# Side-chain replacements in a minibinder for a Rhodobacterales nuclease-like protein

The target is a nuclease-like protein from Rhodobacterales.

Target sequence: MPRRQGIHPGKPGQRVPSMKRFLIPVLLAVAVLSWLRDGGAPHGQATAMSRDNTISGRVARVTDGDTFTLSGQRRPIRVWGLDAPEWNQRGGAAATRALRDLIAGRQLTCRVRDIDRYDRIVGQCFLPDGTDITAWMIRKGVAREYCRFSGGYYGTCGRN

Starting binder: QQPFRLNPEEKRRLDEIHEQFMRRLMQALQGGSPQAADQARQQFFQEKEQLRREAEERQRRAQ

The predicted pose of the binder on its target:
Amino acid sequence: MPRRQGIHPGKPGQRVPSMKRFLIPVLLAVAVLSWLRDGGAPHGQATAMSRDNTISGRVARVTDGDTFTLSGQRRPIRVWGLDAPEWNQRGGAAATRALRDLIAGRQLTCRVRDIDRYDRIVGQCFLPDGTDITAWMIRKGVAREYCRFSGGYYGTCGRN
Amino acid sequence: QQPFRLNPEEKRRLDEIHEQFMRRLMQALQGGSPQAADQARQQFFQEKEQLRREAEERQRRAQ
Repeated sequence: MPRRQGIHPGKPGQRVPSMKRFLIPVLLAVAVLSWLRDGGAPHGQATAMSRDNTISGRVARVTDGDTFTLSGQRRPIRVWGLDAPEWNQRGGAAATRALRDLIAGRQLTCRVRDIDRYDRIVGQCFLPDGTDITAWMIRKGVAREYCRFSGGYYGTCGRN
Repeated sequence: QQPFRLNPEEKRRLDEIHEQFMRRLMQALQGGSPQAADQARQQFFQEKEQLRREAEERQRRAQ
């Protein structure tokens, strides 16, 4: 059962209210400690967003050239700093295919840069080898830097 | 038209601006304060614009 609530390192032990039945707390404590030790998410599912605003997980579906989902995460991930053509526009199929070939089924770690007005996670995402997927897609030539978001981070923004 | 690039220090500063923004935004959302969320976004925009201006000036001087 995926849970939205993240388990952060350093969260103080949750005090169980004084309860009439102390045997229940003992069994719950064992289950809770095991769950906390693993970082909350089952293997292969997205980790809830941590206190330092990162999220990790396995890619479940690539929607288009700048949007995908992580297994267990209900919010789509919008790739930070990337402007890819829509699926139904010129170049959209190529951008979608390139992203899918790069990340499908792979484990990603994302820095959350924003939660946008559509309730999507705007994330700067990395493959396990450290590849920044935004940089890769720009270098591949299938998408452009979204300079309003990136502020020039990737170095391909024009002036004038 | 000159391409605009951030140097490594400016990238670190942008990362910090984003991290501070996310902290303020999440606090505002937890507190149910639309005003605090708006303030967080305004501060975020102002800090990004200041960084952009400083980076443009640095790049201009390097030419």

All structures and binding effects described here are computed predictions, not measurements.

## p.Met26Leu and p.Leu29Met

In the binder's first helix, Met26 grazes target Asn53, while Leu29 has no lasting target contact. Does the binder bind worse after p.Met26Leu and p.Leu29Met?

Result: No, it is predicted to bind better. Met29 rests against target Ile115, and Leu26 brushes target Met49, Asn53 and Ile115. Added hydrophobic contact probably helps, though either replacement could be responsible. This variant becomes the reference, the best design so far, on which new variants are built.

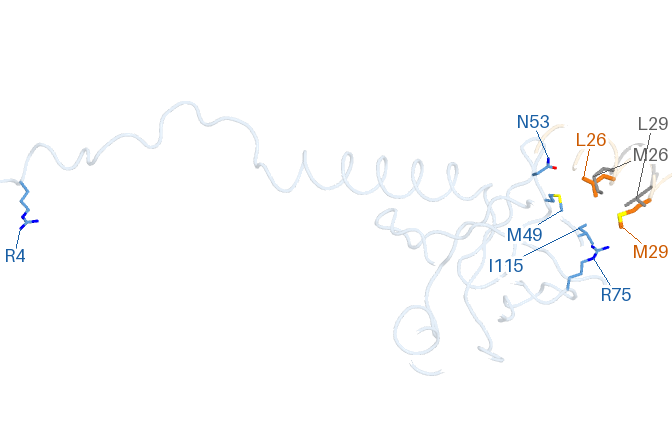
p.Met26Leu and p.Leu29Met near target Met49, Asn53 and Ile115, with old side chains gray, new ones orange and target residues blue. In every panel, a dashed line is a polar contact in that particular model; a bond that most other predictions lack is treated as absent in the text.

## p.Leu26Lys

Binder Leu26 only skims target Met49, Asn53 and Ile115. What happens to binding with p.Leu26Lys?

Result: Predicted binding decreases, so Leu26 stays. Lys26 hydrogen-bonds to target Asn53, but that may not repay the cost of placing a charge beside a partly greasy surface.

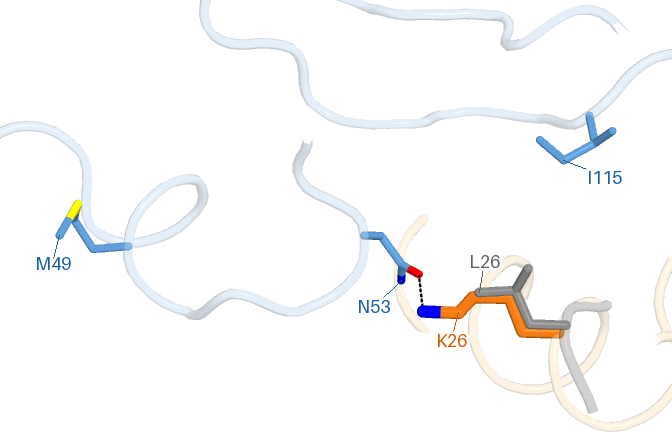
p.Leu26Lys with target Met49, Asn53 and Ile115.

## p.Phe21His

Phe21, in the binder's first helix, lies against target Asp114. After p.Phe21His, does the binder hold the target more or less avidly?

Result: More avidly, the prediction suggests. His21 keeps the contact and adds a hydrogen bond to Asp114, likely suiting the carboxylate better than a nonpolar ring does. Binder His18 trades a hydrogen bond to target Arg113's backbone for one to target Trp80, and binder Arg41 loses its salt bridge to Asp114. His21 joins the reference.

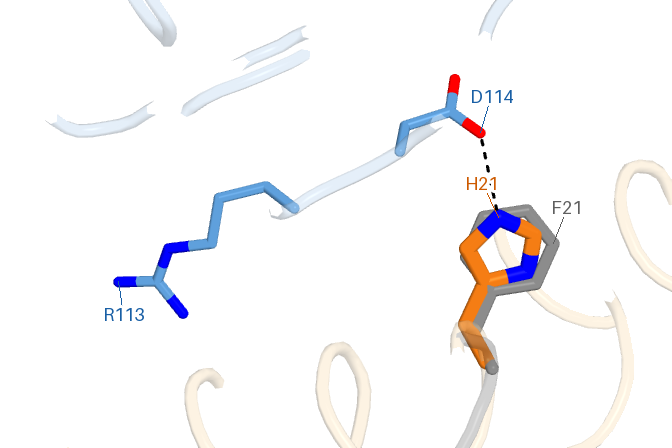
p.Phe21His with target Arg113 and Asp114.

## p.Arg52Met

Arg52, in the binder's second helix, makes glancing contact with target Cys147 and Cys157. Does p.Arg52Met strengthen binding?

Result: No, modelled binding stays about the same, and Arg52 remains. Met52 settles against target Cys147 and Gly151, but this packing alone apparently adds little.

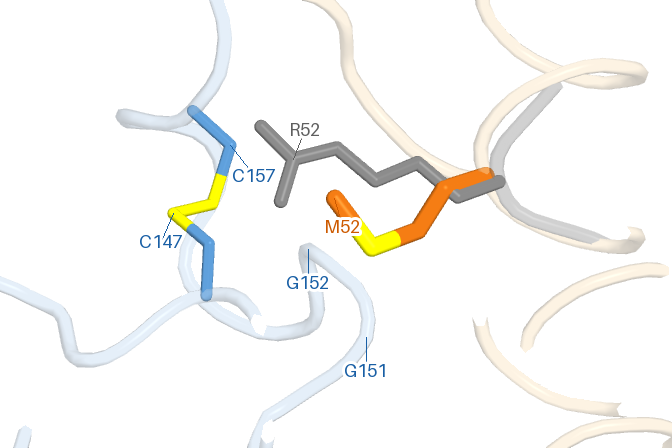
p.Arg52Met near target Cys147, Gly151 and Cys157, with the old binder overlaid on the new pose.

## p.His18Arg

Binder His18, in the first helix, nestles against target Trp80 and Arg113 and hydrogen-bonds to Trp80. Does p.His18Arg improve affinity?

Result: No, predicted affinity drops sharply, and His18 stays. The variant cannot be placed reliably on the target, so its contacts are unknown. A long, positive side chain plausibly fits badly where a compact ring sat beside target Arg113.

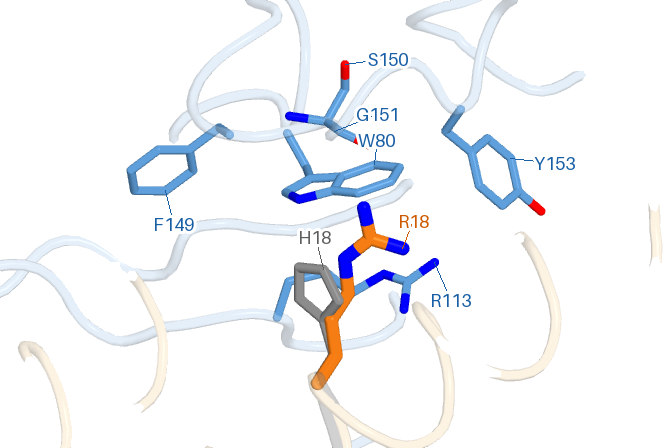
p.His18Arg near target Trp80 and Arg113, with the variant overlaid on the earlier design's pose.

## p.Leu14Tyr, p.His18Phe, p.His21Lys and p.Phe44Met

Binder Leu14 touches target Tyr153, His18 bonds to target Trp80, and both His21 and the second helix's Phe44 meet target Asp114. Is the variant with p.Leu14Tyr, p.His18Phe, p.His21Lys and p.Phe44Met worse at binding than the reference?

Result: Yes, it is predicted to be far worse and is dropped. Tyr14 hydrogen-bonds to the target backbone from Phe149 to Gly151. However, Phe18 cannot hydrogen-bond to Trp80, and Lys21 and Met44 lose steady contact. Losing the histidines' bonds may matter, but no single replacement can be blamed.

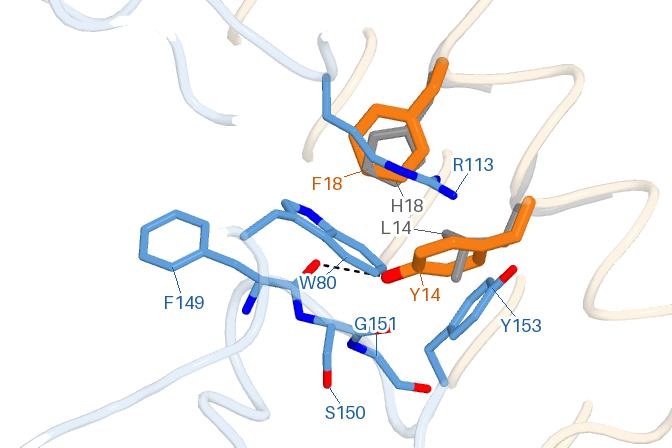
p.Leu14Tyr and p.His18Phe with target Trp80, Arg113, Phe149 to Gly151, and Tyr153.

## p.Phe4Leu, p.Lys11Ile and p.Leu14Asn

Phe4, in the binder's N-terminal loop, touches target Gly152 and Cys157 and pairs backbones with Cys157. Binder Lys11 and Leu14 lean on target Tyr153. Is binding worse after p.Phe4Leu, p.Lys11Ile and p.Leu14Asn?

Result: No, computed binding is better, and all three enter the reference. Leu4 keeps the backbone bond, Ile11 lies against Tyr153, and Asn14 hydrogen-bonds to target Ser150's backbone. Binder His18 also regains its bond to target Arg113's backbone. A small amide seems well matched to exposed loop backbone, though the credit cannot be divided.

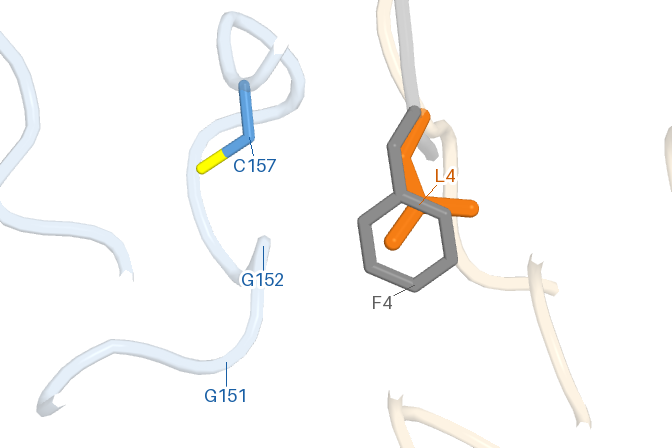
p.Phe4Leu with target Gly151, Gly152 and Cys157.

## p.Met22Leu and p.Glu56Arg

Binder Met22, in the first helix, spans target Asn53 and the strand from Val112 to Ile115. Glu56, in the second, has no stable contact. What do p.Met22Leu and p.Glu56Arg do to binding?

Result: Predicted binding stays put, and neither is adopted here. Leu22 retains target Asn53, Val112 and Asp114 but loses Arg113 and Ile115, while Arg56 hydrogen-bonds to target Arg159's backbone. These changes may cancel, or each may matter little.

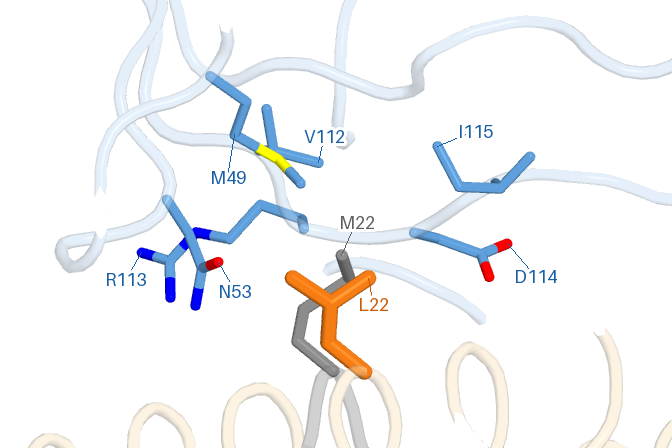
p.Met22Leu with target Met49, Asn53 and Val112 to Ile115.

## p.Leu6Ala and p.His18Ile

Leu6, in the binder's loop, covers target Gly152, and binder His18 engages target Trp80 and Arg113. After p.Leu6Ala and p.His18Ile, is binding more or less avid?

Result: Much less avid, by prediction, so the reference stands. No trustworthy bound arrangement emerges. Alanine offers less surface and isoleucine lacks histidine's hydrogen-bonding ring, so either could contribute.

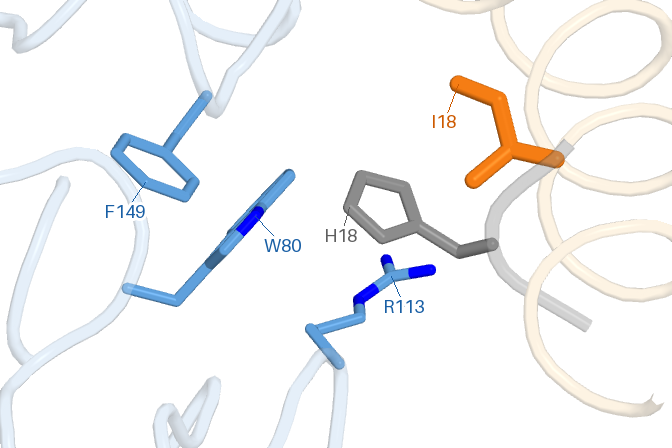
p.His18Ile near target Trp80, Arg113 and Phe149, with the variant overlaid on the earlier design's pose.

## p.Leu6Pro, p.Leu26Phe and p.Met29Leu

Binder Leu6, Leu26 and Met29 contact target Gly152, Met49 and Ile115, respectively. Do p.Leu6Pro, p.Leu26Phe and p.Met29Leu strengthen binding?

Result: No, modelled binding gets weaker, and none is kept. Pro6 touches target Gly152 and Tyr153, but Phe26 and Leu29 find no steady partner, and binder Met22 loses Ile115. Poorer coverage of that hydrophobic patch is a plausible cause.

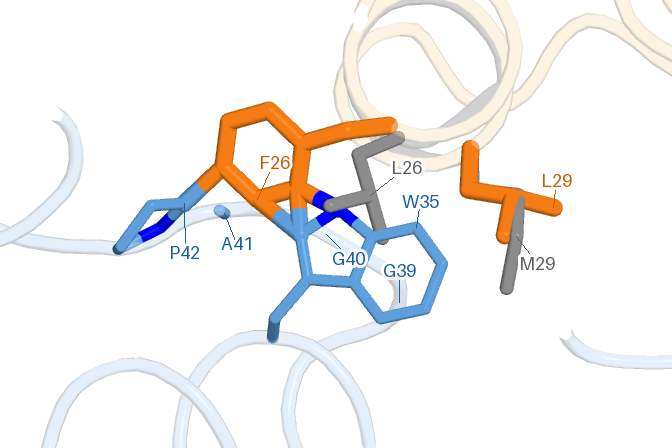
p.Leu26Phe and p.Met29Leu with target Trp35 and Gly39 to Pro42, the old binder overlaid on the new pose.

## p.Phe45His

Phe45, in the binder's second helix, sits against target Arg148 and Phe149. Does p.Phe45His improve affinity?

Result: No, predicted affinity is steady, and Phe45 remains. His45 only grazes Phe149, and binder Asn14 and His18 lose their bonds to target Ser150 and Trp80. Binder Leu6 gains contact with target Gly151 and Tyr153, but the contacts do not clearly explain the tolerance.

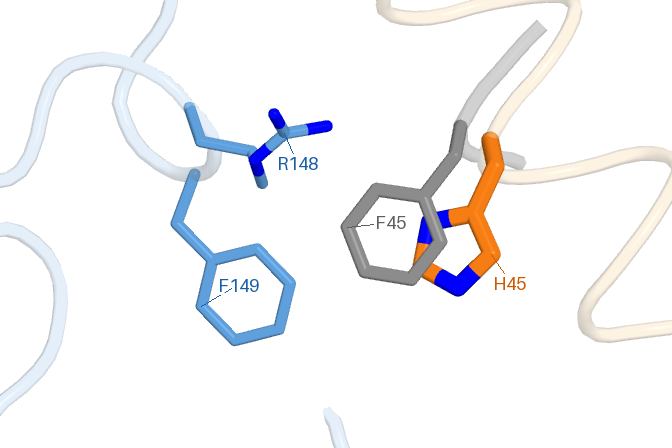
p.Phe45His with target Arg148 and Phe149.

## p.Leu4Ile and p.Asp15Asn

Binder Leu4 pairs backbones with target Cys157, and Asp15, in the first helix, forms a salt bridge with target Arg113. Is the p.Leu4Ile and p.Asp15Asn variant worse at binding than the reference?

Result: Yes, it is predicted to be worse and is set aside. Ile4 keeps the backbone bond and adds packing against Cys157, while Asn15 makes a neutral hydrogen bond to Arg113. Either asparagine's fit or isoleucine's branching next to the backbone could be responsible.

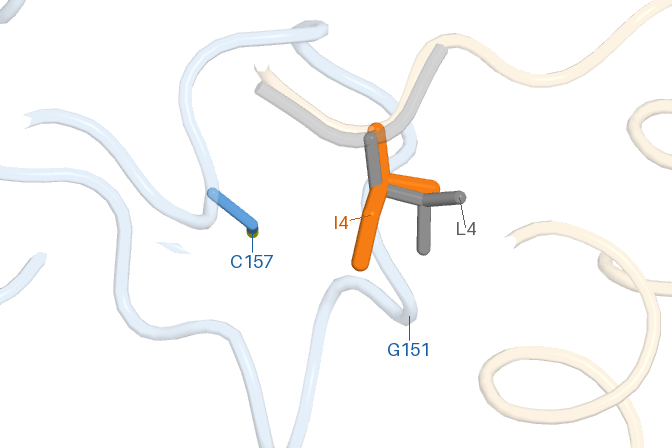
p.Leu4Ile with target Gly151 and Cys157.

## p.Ile11Lys, p.His18Tyr, p.His21Tyr and p.Met22Leu

Binder Ile11 touches target Tyr153, His18 bonds to target Trp80 and Arg113, His21 bonds to target Asp114, and Met22 covers the neighboring surface. Does the binder bind worse after p.Ile11Lys, p.His18Tyr, p.His21Tyr and p.Met22Leu?

Result: Yes, far worse in the prediction, and the reference is unchanged. Lys11 still meets Tyr153, and the tyrosines still bond to Trp80 and Asp114. But the binder shifts, leaving Leu22 on only target Asn53 and Val112 and pulling binder Leu25 and Leu26 off target Ile115 and Met49. The larger rings may be displacing the helix.

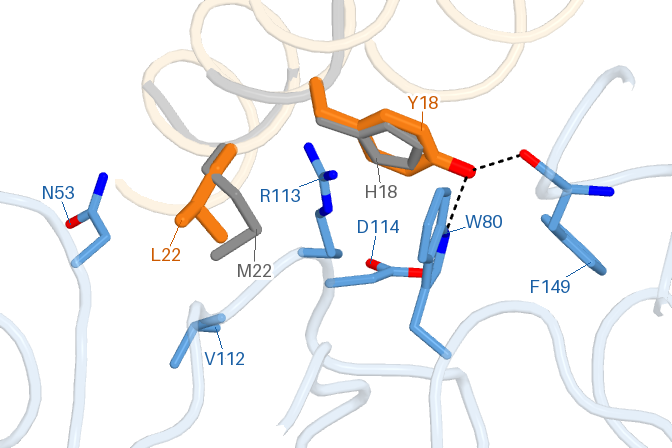
p.Met22Leu and p.His18Tyr near target Asn53, Trp80 and Val112 to Asp114, with the old binder overlaid on the new pose.

## p.Ile11Tyr and p.Phe44Ile

Binder Ile11 rests on target Tyr153, and binder Phe44 now contacts target Phe149. What happens to binding with p.Ile11Tyr and p.Phe44Ile?

Result: Predicted binding decreases greatly, so both are discarded. Tyr11 adds a bond to Tyr153's backbone, but Ile44 has no lasting contact. Binder Asn14 and His18 lose their hydrogen bonds to the target, suggesting that one or both replacements unsettle the interface's center.

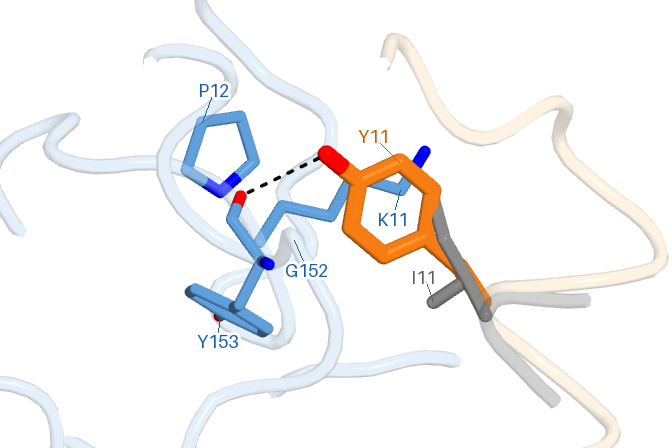
p.Ile11Tyr with target Lys11, Pro12, Gly152 and Tyr153, the old binder overlaid on the new pose.

## p.Glu9Ala, p.Met22Leu, p.Lys48Leu and p.Arg52Met

Binder Glu9 and Arg52 lack steady contacts in the reference, and Met22 covers target Asn53 and Val112 to Ile115. Lys48, in the binder's second helix, touches target Phe149 and bonds to its backbone. After p.Glu9Ala, p.Met22Leu, p.Lys48Leu and p.Arg52Met, is binding more or less avid?

Result: More avid, according to the prediction, and all four enter the reference. Leu48 meets target Phe149 and Gly151, Met52 meets Gly151 and Cys157, and binder Asn14 gains a bond to Gly151's backbone. Leu22 covers less of the strand, and Ala9 stays uninvolved. Joint nonpolar coverage by Leu48 and Met52 may help, since Met52 alone changed little earlier, but the cause is not isolated.

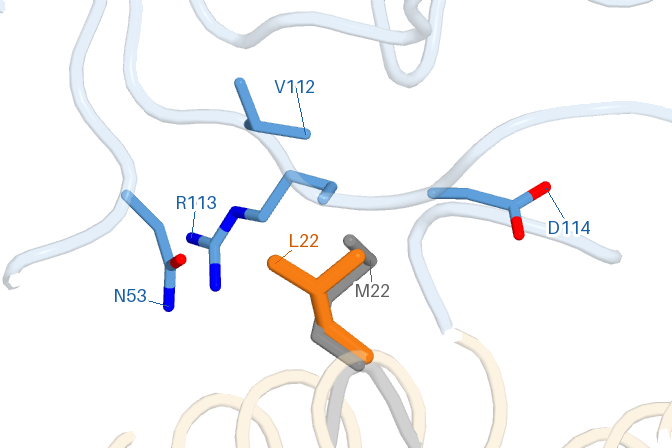
p.Met22Leu near target Asn53 and Val112 to Asp114, with the old binder overlaid on the new pose.

## p.Gln1Leu, p.Pro3Glu, p.Leu6Ile and p.Leu22Arg

In the binder's loop, Gln1 brushes target Gly158, Pro3 touches Thr156, and Leu6 touches Gly152. Binder Leu22 covers target Asn53, Val112 and Asp114. Do p.Gln1Leu, p.Pro3Glu, p.Leu6Ile and p.Leu22Arg strengthen binding?

Result: No, computed binding is much weaker, and none is retained. Leu1 reaches target Asn160, Glu3 keeps Thr156, Ile6 adds Tyr153, and Arg22 forms a salt bridge with target Asp52 while leaving Asp114. These contacts do not explain the drop, though a charge against Val112 or a less rigid loop could be costly.

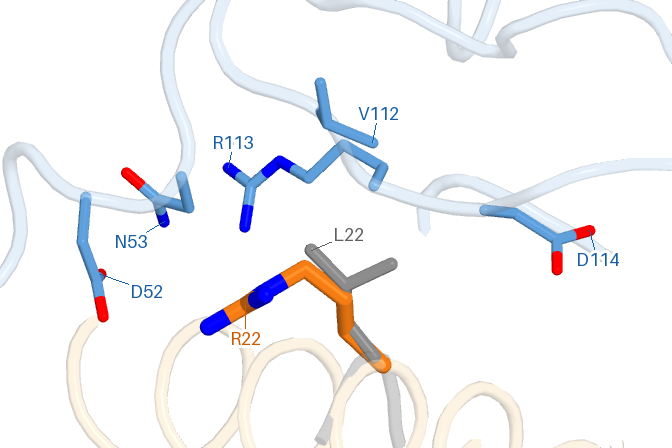
p.Leu22Arg with target Asp52, Asn53 and Val112 to Asp114.

## p.Asp15Gln

Binder Asp15 forms a salt bridge with target Arg113. Does p.Asp15Gln improve affinity?

Result: No, predicted affinity holds steady, and Asp15 stays. Gln15 hydrogen-bonds to target Arg113 and Tyr153 and lies against Tyr153. Its extra reach may compensate for the lost salt bridge, so a negative charge seems optional here.

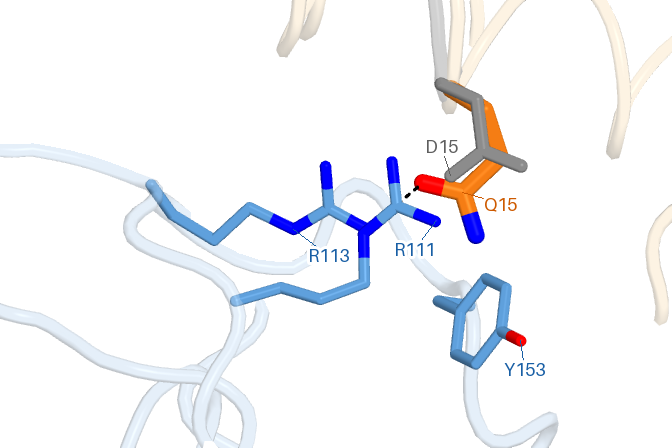
p.Asp15Gln with target Arg111, Arg113 and Tyr153.

## What this target wants from a binder

The best design carries p.Phe4Leu, p.Glu9Ala, p.Lys11Ile, p.Leu14Asn, p.Phe21His, p.Met22Leu, p.Met26Leu, p.Leu29Met, p.Lys48Leu and p.Arg52Met. It is predicted to bind far better than the starting binder, with a confidently modelled interface.

Final binder: QQPLRLNPAEIRRNDEIHEQHLRRLLQAMQGGSPQAADQARQQFFQELEQLMREAEERQRRAQ

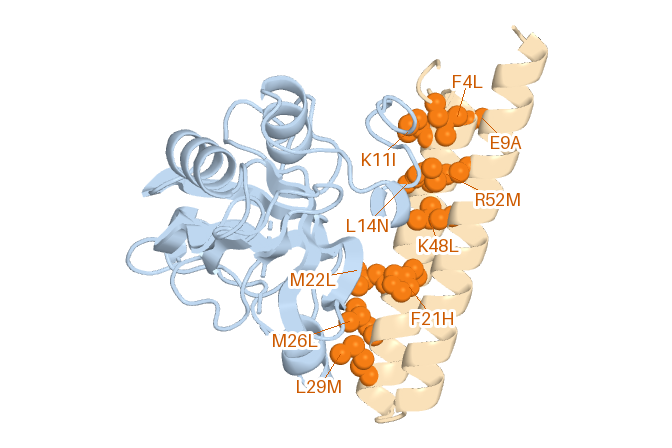
The final complex, with the target pale blue, the binder pale orange and side chains that differ from the start as orange spheres.

The predictions favor compact polar side chains at the center of the binder's first helix: His18 against target Trp80 and Arg113, His21 bonding to Asp114, and Asn14 bonding to the backbone of Ser150 and Gly151. Binder position 15 accepts aspartate or glutamine facing target Arg113.

Around this center, they favor mostly aliphatic side chains. Binder Leu22 covers target Val112, Leu25 and Met29 cover Ile115, and Ile11 meets Tyr153. Binder Leu48 and Met52 cover the target surface around Phe149, Gly151 and Cys157. In the binder's loop, Leu6 lies over target Gly152 and position 4 pairs backbones with Cys157. Many of these choices were tested only in groups, so their individual worth is uncertain.

Above all, the predictions argue against replacing binder His18: every variant that did so fared far worse, although only arginine was tested alone. They also disfavor lysine at binder position 26 and, less certainly, tyrosine at 11, arginine at 22 and replacement of Phe44. An added hydrogen bond or salt bridge is no guarantee of better predicted binding.